User: The target is a universal stress protein from Accumulibacter sp.: MNPHWLLPVDGSLAALRAVDHALGEVLGATTAPAISLVNVQRPLPSDITRFVSGTVVHDYHHDTGETALADARARLEDAGVAYSEHVLVGEAAPTISNFARENGCTLIIMGSRGLGTVSGILLGSVTSRVVHLTDLPVVVVK

The starting nanobody, numbered sequentially rather than by an antibody scheme, is: QVQLVESGGGLVQVGGSLRLSCVVSGSISNIEAMGWYRQAPGKRREMVADIFIGSITIYAGSVKGRFTISRDNAKKTSYLQMNNVKPEDTGVYYCRLLSDSKYWGQGTQVTVSS

The two are predicted to dock like this:
């Protein structure tokens, strides 16, 4: 089995700490894993998508996803670590879980919290839901 | 060729107001969305607000309730009204237009001073 790690990011500091942790593990590993860096965008509401072209919908999600990926991308590029990156559209936790299954990921590494998480919560809602939905090992980085 | 030109940037005191404008020049027929992004030094460019056909708006959480985006279709212009500005609103503000293609302006600096 070839190791393939999934790194979901949302632009939060917690997600970046998860990326930094993953980089430390990659650089120490005897077998370099494949890395998938993903951001999941919520779909634009139907009030908008009924009136704009599919091109505009795609460009909007691409732009907002690229913004969310930018800091994590920079960390991987600076470390010289190979990766693929993906902007996905859907509900975050099921989309992460489905991507991992459909692409043969062997591990998910994610932050304990995301954007908008209130102080004092141990796990954000996306992280806790991913742990519930997937059969894969999940590393939760604080 | 399509060009986006931002104006209205400058120095503003904390709690003050500023209005940015973005004028579209050139041949473009179906402006489906206009938006504003910003970038502070050393940080990623982030979405501030978007306005779509039908005047439906989306705002970043950090500006909701303080900033208002609008558009004037006849003038091919987008406006960003920035009220109750905070130091974290400092950055270069970019206009972005979506149609068949995507276009970016060159940016206008906003500096919030205490």
């Amino acid at each position: 089995m070839n190791p393939h790690w999934l790194l979901p990011v949302d632009g939060s500091l917690a997600a970046l700490r998860a990326v930094d942790h993953a980089l430390g593990e990659v650089l120490g590993a005897t077998t370099a894993p494949a890395i998938s860096l993903v951001n999941v965008q919520r779909p634009l509401p139907s009030d908008i998508t009924r009136f704009v072209s599919g091109t505009v919908v795609h460009d909007y999600h691409h732009d907002t996803g690229e913004t969310a990926l930018a800091d994590a991308r920079a960390r991987l590029e600076d470390a010289g670590v190979a990766y693929s990156e993906h902007v996905l559209v859907g509900e975050a936790a099921p989309t992460i879980s489905n991507f991992a299954r459909e692409n043969g990921c062997t591990l998910i590494i994610m932050g304990s919290r995301g954007l908008g998480t209130v102080s004092g919560i141990l796990l954000g809602s996306v992280t806790s839901r991913v742990v519930h939905l997937t059969d894969l090992p999940v590393v939760v980085v604080k | 060729q399509v060009q986006l030109v931002e104006s209205g940037g400058g120095l503003v005191q904390v709690g003050g107001s500023l209005r940015l404008s973005c004028v579209v020049s050139g041949s473009i027929s179906n402006i489906e969305a206009m938006g504003w992004y910003r970038q502070a030094p050393g940080k990623r460019r982030e979405m501030v607000a978007d306005i779509f056909i039908g005047s439906i708006t989306i705002y970043a959480g950090s500006v909701k309730g303080r900033f208002t985006i609008s558009r004037d279709n006849a003038k091919k212009t987008s406006y960003l009204q920035m009220n109750n500005v905070k130091p974290e609103d400092t950055g270069v503000y970019y206009c972005r237009l979506l149609s068949d293609s995507k276009y970016w302006g060159q940016g206008t600096q906003v500096t919030v001073s205490s």

Where does it sit?

Advisor: It covers a largely helical surface, including target I48, F51, V56, Y60 and D63 and loop residues V52 and S53. All structures and outcomes here come from computational prediction, not measurement.

User: Binder I58, in CDR2, rests against target I48. What does I58→T do?

Advisor: Predicted binding is much weaker, with no reliable placement. A smaller, polar side chain may cover I48 poorly.

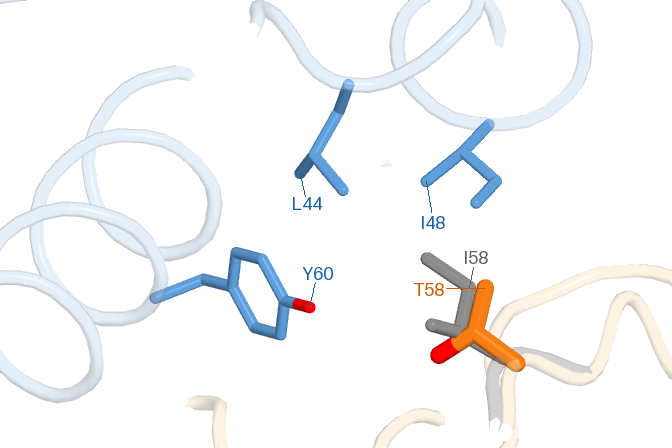
I58→T overlaid on the earlier pose near target L44, I48 and Y60, with the old side chain gray, the new orange and the target blue. Here and below, any dashes link polar atoms that lie close in one sampled model; the text goes by what most predictions agree on, which may be fewer bonds.

User: Binder A33, in CDR1, grazes target V56. How about A33→V?

Advisor: It comes out ahead in the prediction and becomes the incumbent. Valine reaches target Y60, and binder D50 gains a hydrogen bond to that tyrosine. This plausibly outweighs the contacts lost between binder I58 and target I48, and binder R44 and target T67.

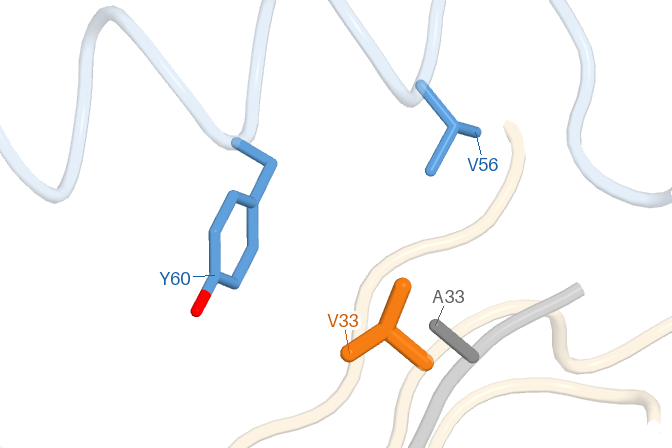
A33→V with target V56 and Y60.

User: Binder E32, in CDR1, touches target V52, S53 and V56, hydrogen bonding to S53's side chain and backbone. What about E32→D?

Advisor: The modelled interaction gets much weaker. Aspartate retains only V56, and binder I53 leaves target F51. The charge is unchanged, but the shorter side chain probably cannot reach S53.

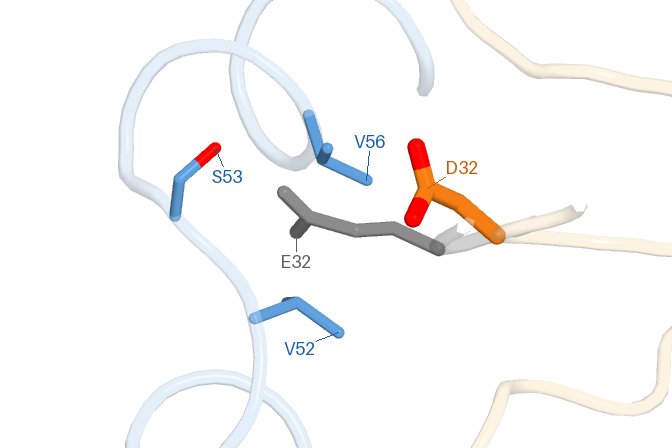
E32→D with target V52, S53 and V56.

User: And E32→H, at that same S53 contact?

Advisor: This is also expected to hurt badly. Histidine touches only V56, and binder R44 loses its salt bridge to target D71. The ring apparently cannot reproduce glutamate's hydrogen bonds.

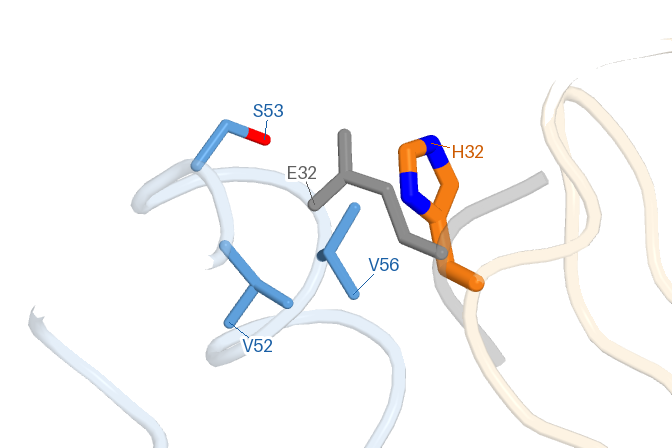
E32→H with target V52, S53 and V56.

User: Binder I53 in CDR2 meets target F51, and L98 in CDR3 meets target Y60. What about I53→M with L98→R?

Advisor: Predicted binding is stronger, so both carry forward. Methionine keeps F51, while arginine lies along V56 and Y60 and forms a salt bridge with target D63. Binder I58 regains I48, and V33 loses Y60. Arginine's long chain and charged tip seem suited to this mixed patch, though neither substitution is isolated.

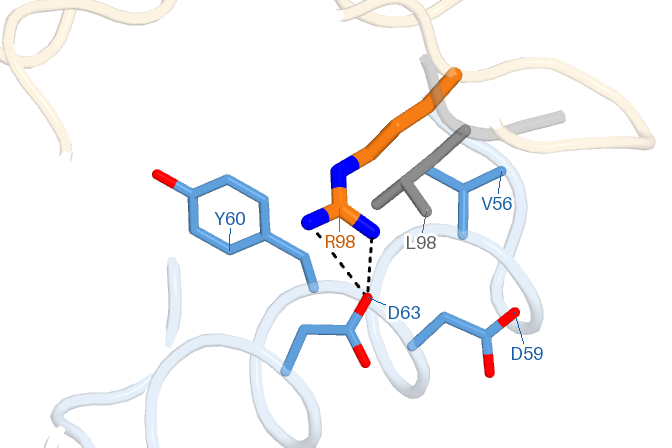
L98→R with target V56, D59, Y60 and D63.

User: What if E32→Y replaces the glutamate bonded to target S53?

Advisor: That design is expected to be a far weaker binder, and its position is uncertain. Tyrosine's hydroxyl is probably no substitute for a carboxylate.

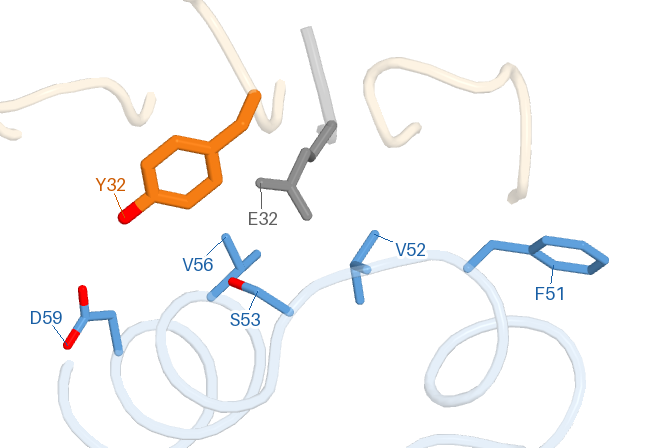
E32→Y with target F51, V52, S53, V56 and D59.

User: Binder I56, in CDR2, lies against target D47 and I48. What does I56→S do?

Advisor: It is expected to help, and this design becomes the incumbent. Serine still touches I48 and hydrogen bonds to D47, likely making a better neighbour for that acid than a hydrocarbon does.

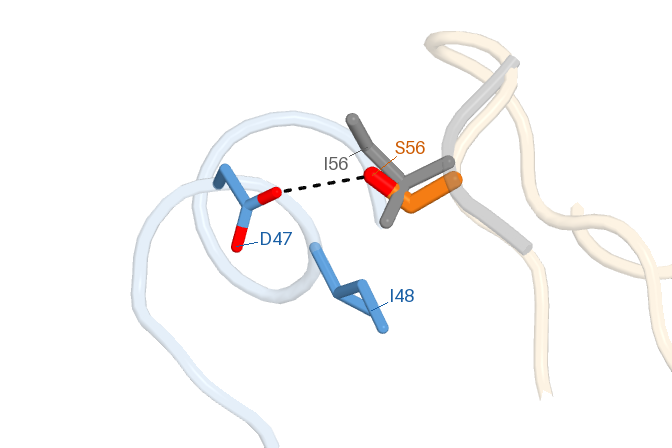
I56→S with target D47 and I48.

User: Binder S99, in CDR3, just brushes target V56. And S99→T?

Advisor: Predicted binding is about level, so the incumbent stays. Threonine is equally peripheral, and small contact losses elsewhere seem to matter little.

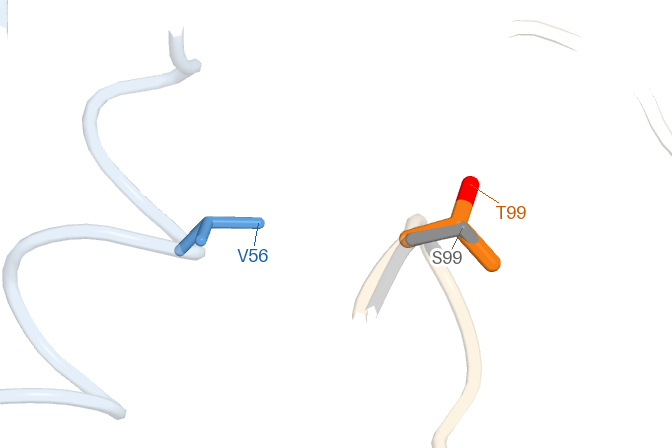
S99→T with target V56.

User: Binder G54 in CDR2 skims target F51, and R96 in CDR3 forms a salt bridge with target D63. What about G54→T with R96→Y?

Advisor: The pair comes out far behind in the prediction. Threonine meets F51 while binder M53 loses it, and tyrosine finds no lasting contact. Binder R98 also leaves Y60 and trades D63 for target D59. Crowding, lost charge pairing or both could be responsible.

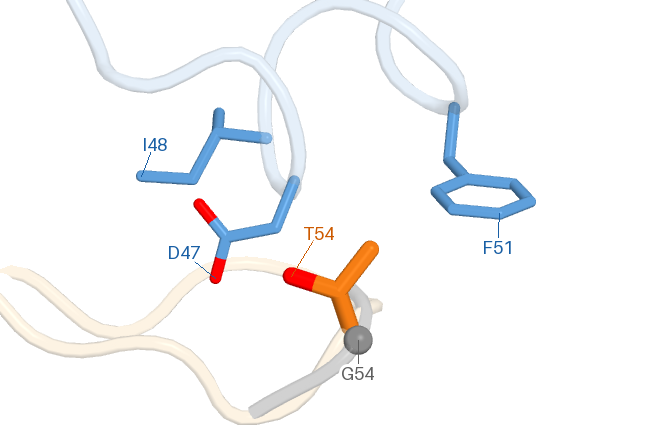
G54→T with target D47, I48 and F51.

User: Binder S55, in CDR2, has no consistent target contact. What does S55→D do?

Advisor: The modelled interaction is essentially unchanged, and serine stays. Aspartate finds no partner either, which probably explains the tolerance.

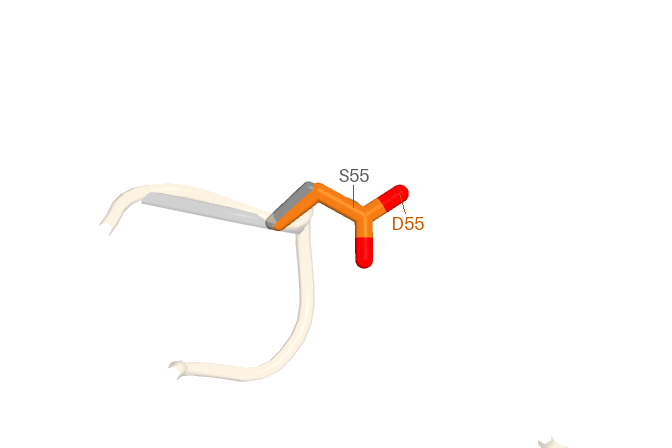
S55→D, with no target residue close enough to draw.

User: What about G54→W, where glycine skims target F51?

Advisor: Predicted binding is much weaker. Tryptophan contacts F51, but binder M53 loses that ring and S56 loses its hydrogen bond to target D47. The bulk may disturb CDR2.

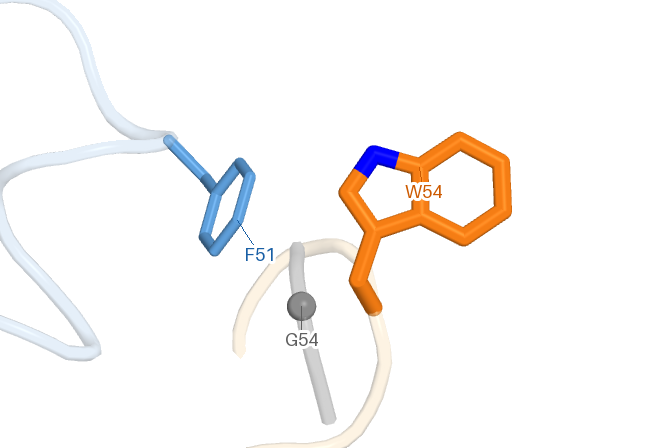
G54→W with target F51.

User: In CDR2, binder D50 touches and hydrogen bonds to target Y60, and M53 touches target F51. How do D50→I and M53→F fare together?

Advisor: They are expected to hurt greatly. Both keep their partners, but isoleucine cannot make the hydrogen bond. Binder F52 also loses Y60, and S56 its bond to D47. The missing polar contacts may matter, though the two substitutions' effects cannot be separated.

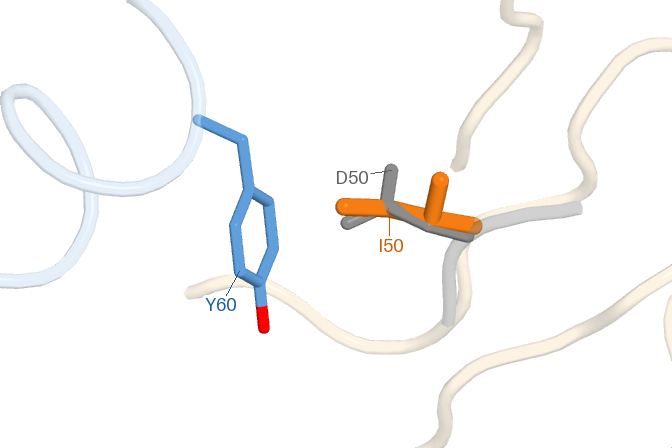
D50→I with target Y60.

User: And E32→F, at the position bonded to target S53?

Advisor: It falls far behind in the prediction, without a dependable binding arrangement. Phenylalanine has nothing to accept S53's hydrogen bonds with, a likely cause.

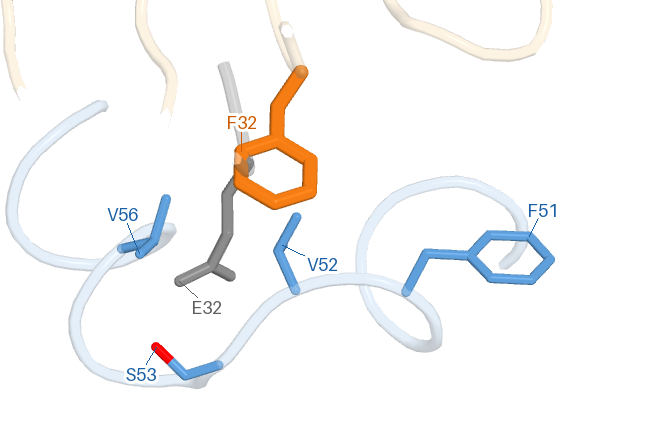
E32→F with target F51, V52, S53 and V56.

User: What about D50→Y with S99→F, replacing the partner of target Y60 and the serine near target V56?

Advisor: The modelled interaction gets far weaker, and the placement is unresolved. Either ring might crowd the helix, or losing D50's hydrogen bond might be the cost.

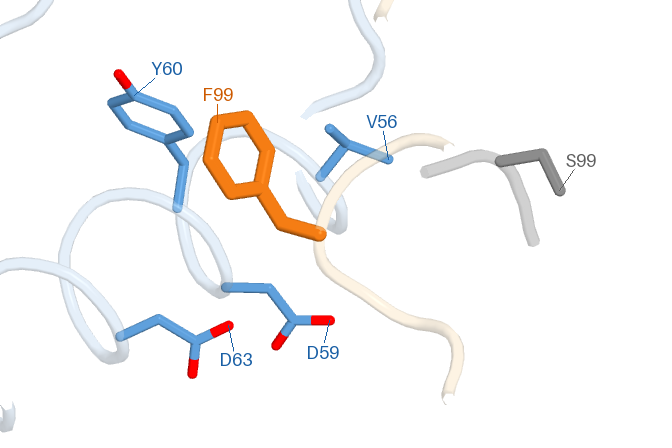
S99→F overlaid on the earlier pose near target V56, D59, Y60 and D63.

User: Binder E32 also leans on target V52 and V56. What does E32→L do?

Advisor: Expect a much weaker binder, with no trustworthy pose. Leucine could suit the valines but cannot hydrogen bond to S53, suggesting that hydrophobic contact is insufficient here.

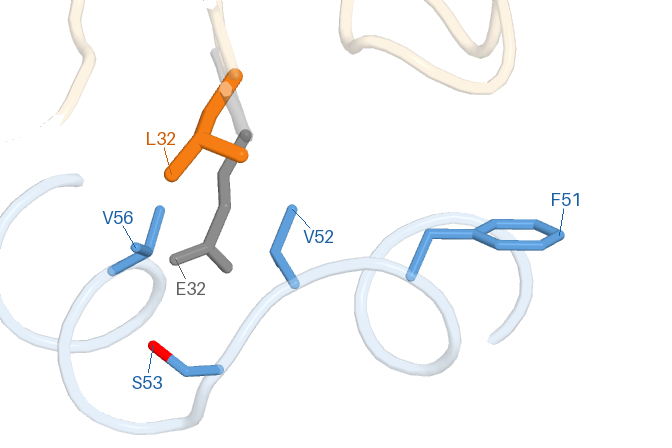
E32→L with target F51, V52, S53 and V56.

User: Binder V33 now only grazes target V56, while R98 spans target V56, Y60 and D63. How about V33→D with R98→L?

Advisor: Predicted binding is far weaker, and the complex is poorly defined. Aspartate puts charge beside a hydrophobic patch, and leucine cannot pair with D63. Earlier incumbents carry L98, so the aspartate is suspect, but it is not isolated.

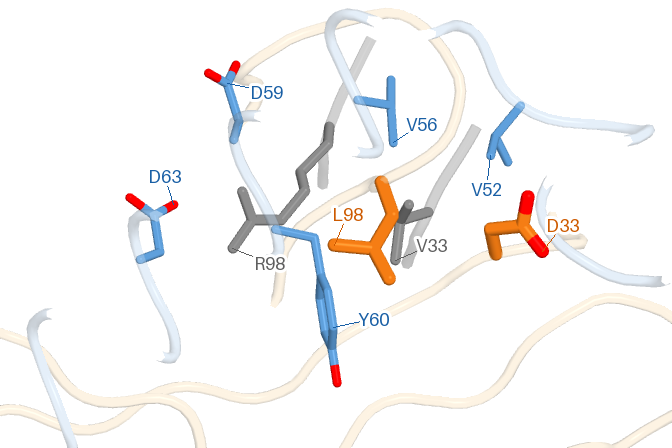
R98→L and V33→D with target V52, V56, D59, Y60 and D63.

User: And G54→F, at the glycine beside target F51?

Advisor: It comes out behind in the prediction, though less severely than tryptophan. Phenylalanine meets F51 and binder M53 loses it. Threonine and tryptophan show the same exchange, suggesting that side chains here compete with M53.

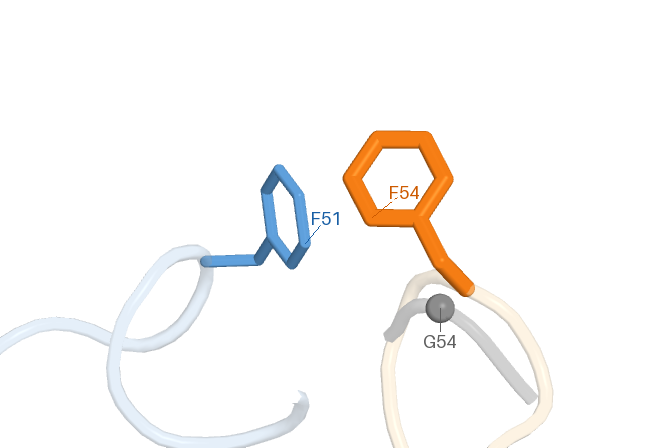
G54→F with target F51.

User: What about E32→L with D50→I, at the residues hydrogen bonded to target S53 and Y60?

Advisor: This is expected to hurt severely, and no convincing arrangement emerges. E32→L alone already does that, so the design says little about D50→I.

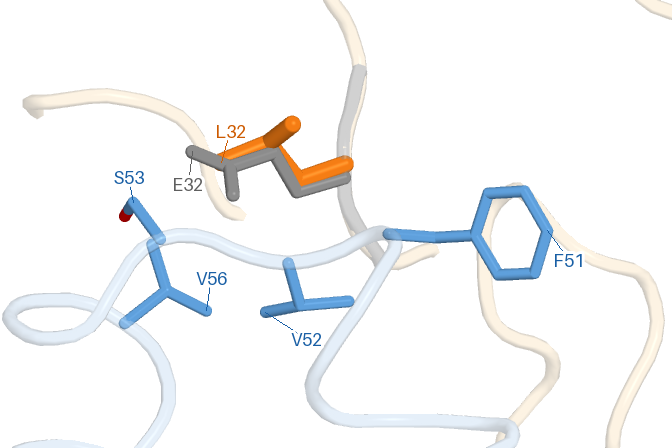
E32→L overlaid on the earlier pose near target F51, V52, S53 and V56.

User: Which design is best overall?

Advisor: The incumbent carrying A33→V, I53→M, I56→S and L98→R has a confidently modelled interface and much stronger predicted binding than the start: QVQLVESGGGLVQVGGSLRLSCVVSGSISNIEVMGWYRQAPGKRREMVADIFMGSSTIYAGSVKGRFTISRDNAKKTSYLQMNNVKPEDTGVYYCRLRSDSKYWGQGTQVTVSS

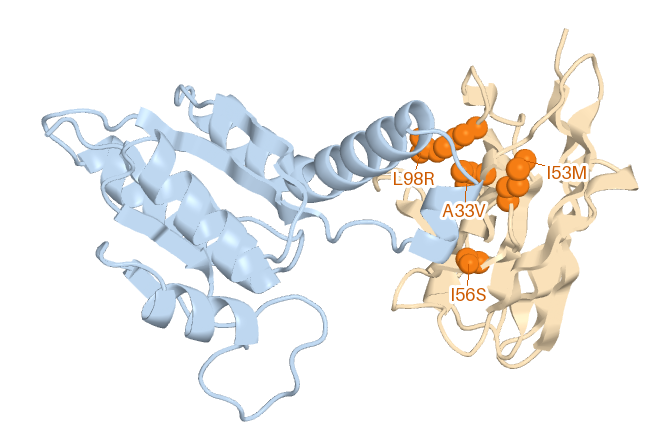
The final complex, with the target pale blue, the binder pale orange and side chains that differ from the start as orange spheres.

User: What does this target want from a binder?

Advisor: The predictions favor hydrophobic contact surrounded by well-placed polar groups. The clearest preference is for glutamate at binder position 32, reaching target S53. Binder F52, M53 and I58 cover the patch formed by target L44, I48, F51, V52 and Y60, and valine is favored over alanine at binder position 33.

Around that patch, binder S56 offers target D47 a hydroxyl, and binder D50 hydrogen bonds to target Y60. Binder R96, R98 and K102 bring positive charge to target D63, as framework R44 does to target D71. Support for D50 and the arginines at 96 and 98 comes only from paired substitutions, while R44 and K102 are untested.

On the binder, aspartate at 55 and threonine at 99 appear neutral. The predictions argue against replacing E32, putting threonine at 58, or adding bulk at G54, where a new contact with target F51 comes at the expense of an existing one.